# Antibody variants against UPF0235 protein SAMN05660653_01246

Target, the bacterial UPF0235 protein SAMN05660653_01246: MVLDGIVQQMDCSWLLPVWIQPGAKQDCAVGIMDGCLKVRIAAPAVDNKANRSLTVFIAALLGLRRDQVQIVKGMTGRRKMLRIVAEAKPDWEKLFPRR

Starting Fv, with heavy (HC) and light (LC) chains each numbered sequentially: VH: QVQLVQSGAEVKKPGSSVKVSCKASGGTKEKHLFHWVRQAPGQGLEYLGYIFDWWDETNYNEKFKGRVTITADKSTSTAYMELSSLRSEDTAVYYCARDENKIGGPSELYWGQGTMVTVSS VL: DVVMTQSPLSLPVTLGQPASISCRSSQSLNYPTGPNLFYWFQQRPGQSPRRLIYKVSNRISGVPDRFSGSGSGTDFTLKISRVEAEDVGVYYCMQDIGLLMTFGQGTKLEIK

Predicted starting complex, target first:
Amino acid sequence: MVLDGIVQQMDCSWLLPVWIQPGAKQDCAVGIMDGCLKVRIAAPAVDNKANRSLTVFIAALLGLRRDQVQIVKGMTGRRKMLRIVAEAKPDWEKLFPRR
Amino acid sequence: QVQLVQSGAEVKKPGSSVKVSCKASGGTKEKHLFHWVRQAPGQGLEYLGYIFDWWDETNYNEKFKGRVTITADKSTSTAYMELSSLRSEDTAVYYCARDENKIGGPSELYWGQGTMVTVSS
Amino acid sequence: DVVMTQSPLSLPVTLGQPASISCRSSQSLNYPTGPNLFYWFQQRPGQSPRRLIYKVSNRISGVPDRFSGSGSGTDFTLKISRVEAEDVGVYYCMQDIGLLMTFGQGTKLEIK
Repeated sequence: MVLDGIVQQMDCSWLLPVWIQPGAKQDCAVGIMDGCLKVRIAAPAVDNKANRSLTVFIAALLGLRRDQVQIVKGMTGRRKMLRIVAEAKPDWEKLFPRR
Repeated sequence: QVQLVQSGAEVKKPGSSVKVSCKASGGTKEKHLFHWVRQAPGQGLEYLGYIFDWWDETNYNEKFKGRVTITADKSTSTAYMELSSLRSEDTAVYYCARDENKIGGPSELYWGQGTMVTVSS
Repeated sequence: DVVMTQSPLSLPVTLGQPASISCRSSQSLNYPTGPNLFYWFQQRPGQSPRRLIYKVSNRISGVPDRFSGSGSGTDFTLKISRVEAEDVGVYYCMQDIGLLMTFGQGTKLEIK
């Protein structure tokens, strides 16, 4: 329905494109931009803290453990590719704020 | 039904480059991973890398970093693999494969027919 | 890097007899709830590879039930209960725990 930028890789992993806005007051998902999840992160983008905050935040939203979410591309940039590994397809609607 | 059609066989000299194409038809139009795998005569499968065509995001097997370039044209649903500084050891059949998302089942992985690249003096 | 090692590399089998192929990975493939990033592929002579087994033990649609997969951790097995002529080809294990695919060397199954 809403996040058509997710690509399944084989049977137990999914690639999720993310655009981050660093330096926010708090971590939040703010919407979709061109199939990419737009996320505000409280930490600076160029620091491993922003990357760690992002993976922890996404894992928490999806009800997954931290090690099920990895940044696989874009470690130093604002556009990042996450890999999500799970036994079953995650409920992607949990990434979106309710209106 | 997804069908992948690759470009024809190539004969190349050492030191040159080759670019193999892989055109997908059927299935969903965009947002796919295209994988490249090669197989030298009498040998096993060797993974080269992938591209996520929507974002032009690539990942390469470290063995080929610096020599392989994978690109995509999402308007034509075509992926390309270019291998430079060719050597005789690069003689192989080059395959593309594409993931296809499915609801409620195993993912689908469709393969092209393969492209023979021969590197000889 | 994860290295996948198959045994045997050559497997001559009498028609109608069972076949067994082993695959060992250089590190555990158990992801938190099991080794779901492990697959078997078949390549018949002159054909492109095709996927046989996903998630260690699940057959792809159209794969005969004489094929079965098992294993966890570092040790995995593909069994064919009764080999048929159409089963001739090369079998590869594959994993993608680190995102990129890594194949075993292949096991060439032949009818003797």

All structures and binding effects here are computed, not measured.

## HC H32→L / HC Y50→F

With HC H32→L / HC Y50→F, computed binding goes down. In CDR-H2, F50 sits more firmly against target L15 than the tyrosine does, but CDR-H1 position 32 loses its faint contact with target V7. HC L33 and F52 also lose target L15 and M81 respectively, which may outweigh the gain. The starting Fv remains the working design.

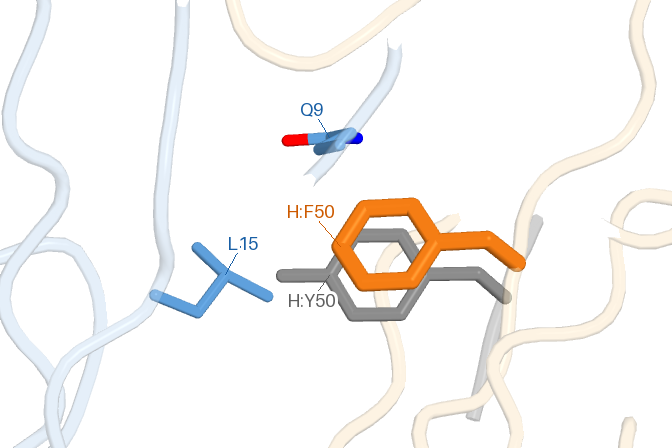
HC Y50→F near target Q9 and L15, with the old side chain gray, the new one orange and target residues blue. Each close-up shows one of several predicted models, with close polar atoms joined by dashes; the text counts only contacts that most of the models share.

## HC Y50→P / HC F52→S

The CDR-H2 variant HC Y50→P / HC F52→S scores far below the working design. F52 covers target V7, L15 and M81, whereas serine only grazes V7, and P50 makes no lasting contact. Uncovering this hydrophobic patch is a likely cost, and proline may also distort the backbone.

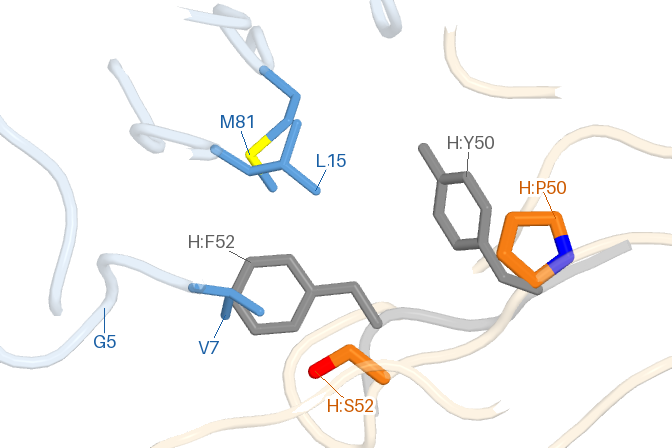
HC Y50→P / HC F52→S with target G5, V7, L15 and M81.

## HC E57→F / LC L99→D

HC E57→F / LC L99→D is predicted to strengthen binding. In CDR-H2, a loosely engaged glutamate gives way to a ring lying against hydrophobic target V72, M75 and M81. In CDR-L3, D99 keeps the leucine's contacts with target V72 and R83, adds a salt bridge to R83, and hydrogen-bonds target Q9 through its side chain instead of its backbone. Either swap could explain the gain, and both enter the working design.

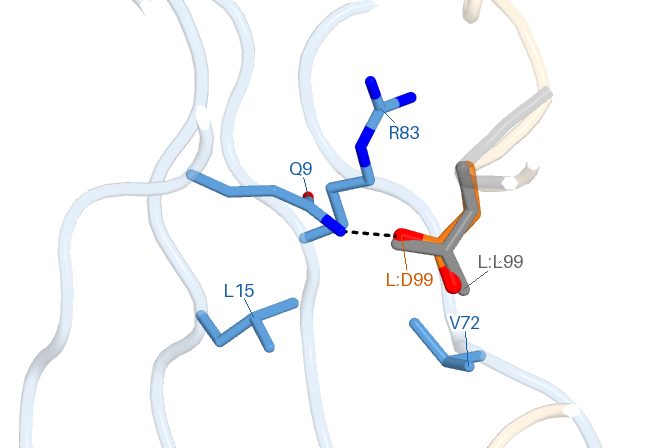
LC L99→D among target Q9, L15, V72 and R83.

## LC T33→L / LC I97→V

Computed binding drops sharply with LC T33→L / LC I97→V. T33 in CDR-L1 hydrogen-bonds target D67 and Q68, while leucine merely brushes target E87. In CDR-L3, V97 keeps the backbone bond to target R83 but not to Q70, and LC D99 loses its salt bridge. Both loops seem to be disturbed.

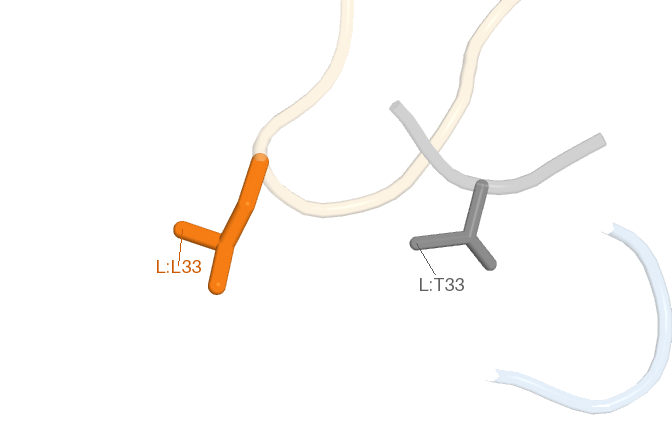
LC T33→L, with the old binder overlaid on the new pose and no target residue near enough to draw.

## HC D99→Y / LC D99→R

The variant HC D99→Y / LC D99→R ranks lower than the working design. In CDR-H3, tyrosine extends the aspartate's contact with target M10 to Q8, Q9 and D11, but HC S107 loses its hydrogen bonds to that stretch. LC R99 retains none of the aspartate's contacts, plausibly because target R83 repels it.

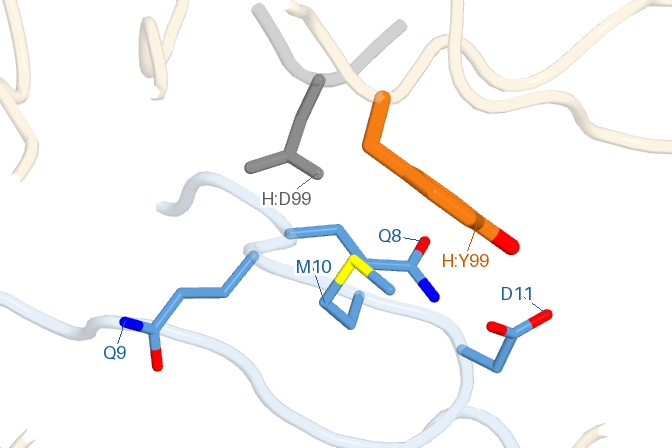
HC D99→Y beside target Q8, Q9, M10 and D11.

## LC L37→M / LC M94→L

LC L37→M / LC M94→L is predicted to diminish binding greatly. M37 in CDR-L1 keeps target V85 and adds C12, while either residue at CDR-L3 position 94 only skims target M10. Elsewhere, LC P32 loses target V85 and LC R51 loses M10. These modest shifts do not explain so large a drop.

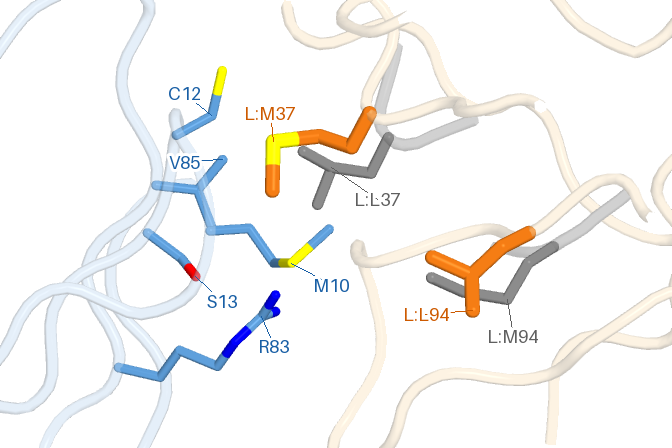
LC L37→M / LC M94→L with target M10, C12, R83 and V85.

## LC P32→E / LC P35→K

Swapping two CDR-L1 prolines, LC P32→E / LC P35→K, lowers computed binding. E32 trades contact with target D67 and V85 for a hydrogen bond to Q68. P35 rests against target C12, V85, A86 and E87, whereas lysine finds no stable partner. The rigid rings probably supply both loop shape and nonpolar surface.

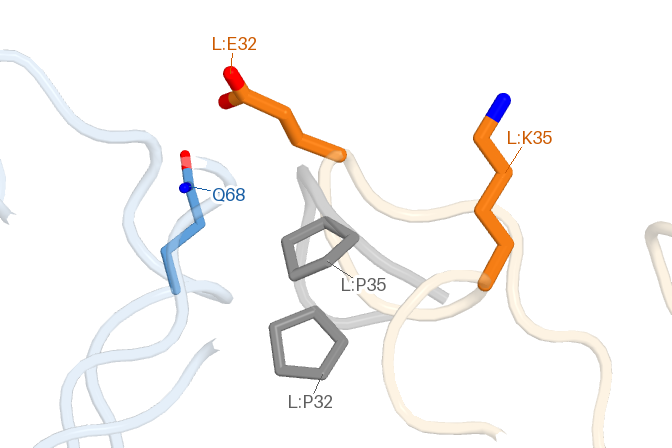
LC P32→E / LC P35→K and target Q68, with the old binder overlaid on the new pose.

## LC Y31→P / LC P35→K

LC Y31→P / LC P35→K, also in CDR-L1, scores below the working design. Proline keeps just a trace of the tyrosine's contact with target D67, and K35 again fails to engage. Neighbouring LC N36 picks up target C12 and E87, apparently without making up the loss.

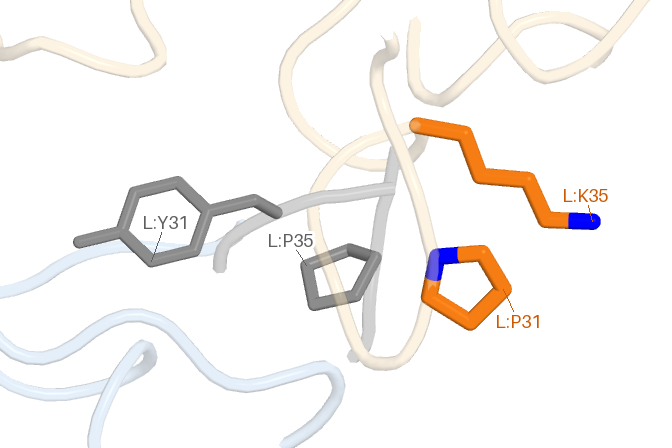
LC Y31→P / LC P35→K, with the old binder overlaid on the new pose and no target residue within drawing range.

## HC F57→E / LC Y39→I

HC F57→E / LC Y39→I ranks much lower. The swaps remove the CDR-H2 ring from target V72, M75 and M81, and the CDR-L1 ring from target M10. Lost hydrophobic contact is a reasonable guess, but the modelled complex is too uncertain to show what the new residues do.

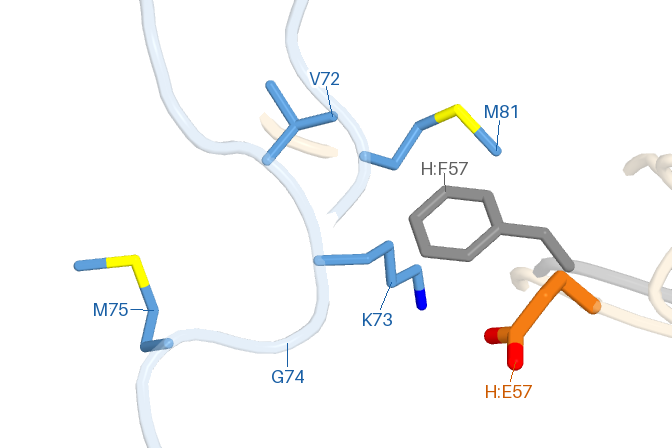
HC F57→E near target V72, K73, M75 and M81.

## HC F52→I / LC D99→W

Together, HC F52→I / LC D99→W are predicted to weaken binding substantially. I52 reaches the same target residues as phenylalanine. W99 lies against target V72 and K73 but gives up the Q9 hydrogen bond and R83 salt bridge. That polar loss is a plausible cause, although isoleucine may also fit less well.

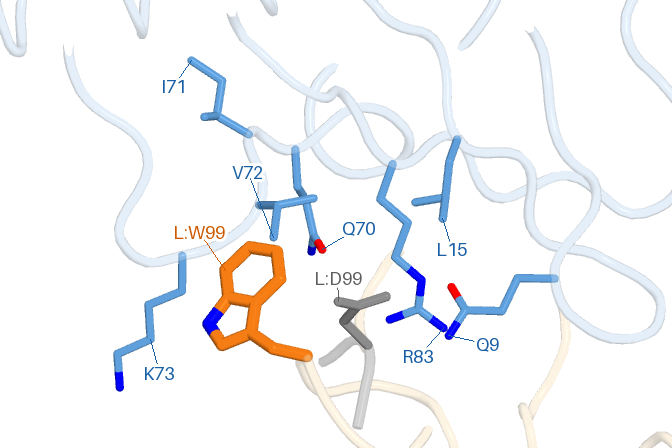
LC D99→W among target Q9, V72, K73 and R83.

## HC F52→M / LC D99→E

With HC F52→M / LC D99→E, computed binding falls steeply. M52 holds target V7 and M81 but loses L15. E99 preserves the charge yet bonds to neither target Q9 nor R83, which suggests that side-chain length matters here too.

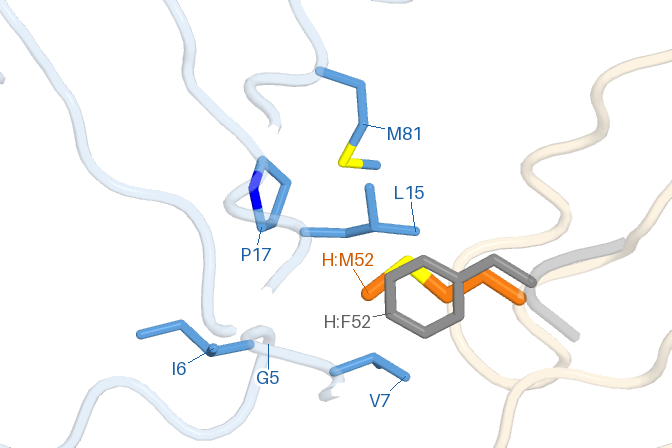
HC F52→M with target V7, L15, P17 and M81.

## HC Y50→W / LC T33→P

HC Y50→W / LC T33→P scores far below the working design. Beforehand, Y50 contacts target L15 and T33 bonds to target D67 and Q68, but the variant cannot be placed reliably on the target. Crowding by tryptophan and proline's lack of hydrogen-bond donors are therefore only possible explanations.

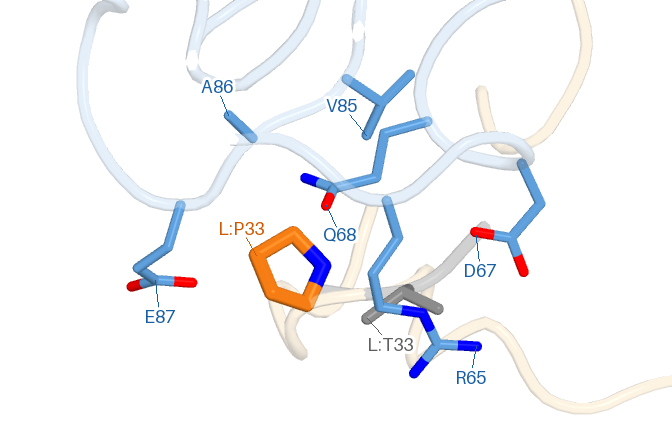
LC T33→P near target R65, D67, Q68 and V85.

## HC L33→V / LC Y31→E

Computed binding is essentially unchanged by HC L33→V / LC Y31→E, and neither swap is kept. The shorter V33 in CDR-H1 retains target V7 and Q9 but misses L15. E31 loses the tyrosine's contact with target D67 and only grazes R65. New contacts, from HC D99 to target M10 and LC N36 to target C12 and E87, may compensate.

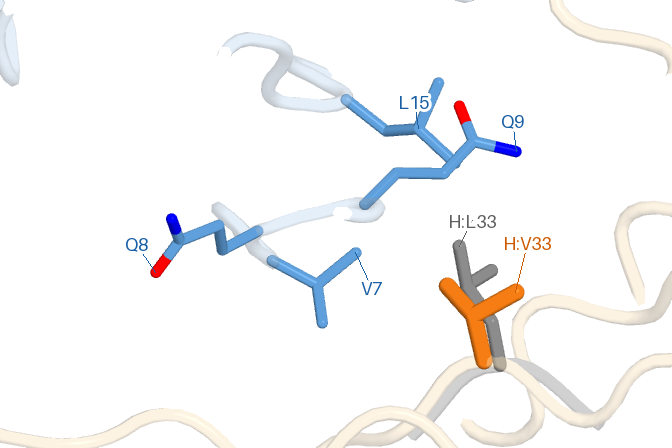
HC L33→V beside target V7, Q8, Q9 and L15.

## HC K31→R / LC P35→W

The variant HC K31→R / LC P35→W ranks far lower. In CDR-H1, arginine reproduces the lysine's contacts with target D4 and G5. Tryptophan keeps none of the proline's contacts, and LC P32 slips off target V85. The LC swap thus looks the likelier cause, though it is not tested alone.

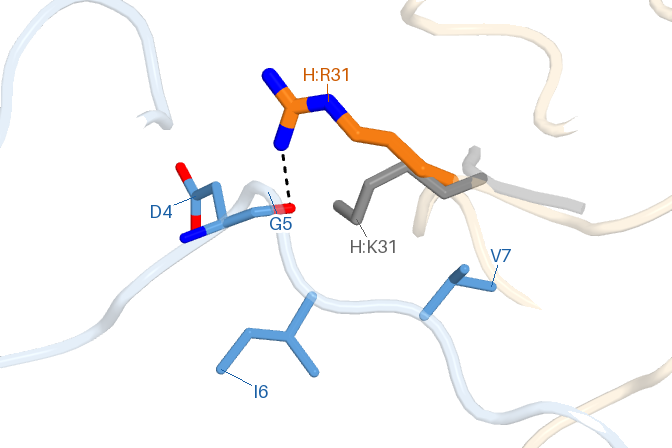
HC K31→R with target D4, G5, I6 and V7.

## HC W55→F / LC G98→T

HC W55→F / LC G98→T is predicted to boost binding, and both swaps join the working design. The smaller CDR-H2 ring keeps target P17 and C36 while exchanging R79 and M81 for G5 and G35. In CDR-L3, glycine's faint contact with target R83 becomes a backbone hydrogen bond, although several lower-ranking variants form that bond with glycine.

LC D99 now bonds to target Q9 through its backbone, and LC T33 loses its bonds to target D67, so those appear dispensable. A better-seated ring or a steadier loop could account for the gain.

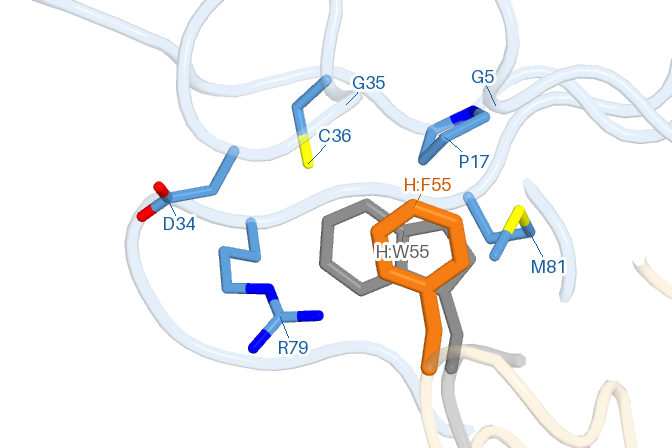
HC W55→F among target G5, P17, G35, C36, R79 and M81.

## The resulting design

The best design carries HC W55→F / HC E57→F / LC G98→T / LC L99→D, and its computed binding is far above that of the starting Fv.

Sequence: VH: QVQLVQSGAEVKKPGSSVKVSCKASGGTKEKHLFHWVRQAPGQGLEYLGYIFDWFDFTNYNEKFKGRVTITADKSTSTAYMELSSLRSEDTAVYYCARDENKIGGPSELYWGQGTMVTVSS VL: DVVMTQSPLSLPVTLGQPASISCRSSQSLNYPTGPNLFYWFQQRPGQSPRRLIYKVSNRISGVPDRFSGSGSGTDFTLKISRVEAEDVGVYYCMQDITDLMTFGQGTKLEIK

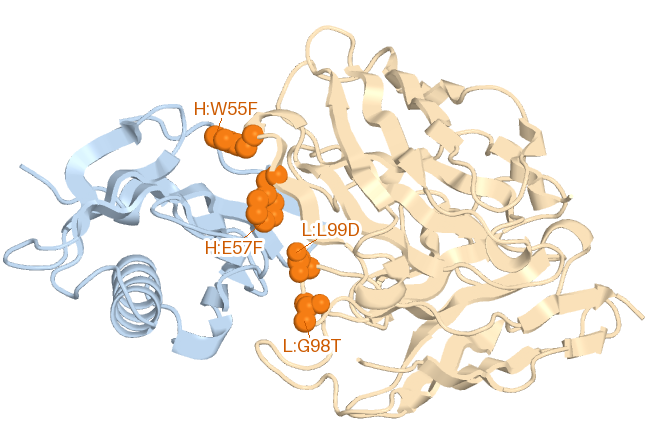
The whole final complex, with the target pale blue, the binder pale orange and side chains that differ from the start as orange spheres.

## What this target wants

The predictions favor hydrophobic HC side chains on the target's nonpolar face: L33, Y50 and F52 around target V7 and L15, F55 against target P17 and C36, and F57 against target V72, M75 and M81. Target M10 is surrounded by HC S107 and L109 and LC Y39, R51 and M101.

On the LC, they favor backbone hydrogen bonds from positions 96–98 to target R83, with salt bridges from D96 to target R83 and from R51 to target D11. The preferred design has threonine at LC 98, a short aspartate at LC 99, and compact P32, T33 and P35 in CDR-L1.

Because the swaps come in pairs, single-position lessons remain inferences. With that limit, the predictions argue against non-aromatic residues at HC 52, replacing HC Y50, longer side chains at LC 99 (even acidic ones), and altering LC P32, T33 or P35.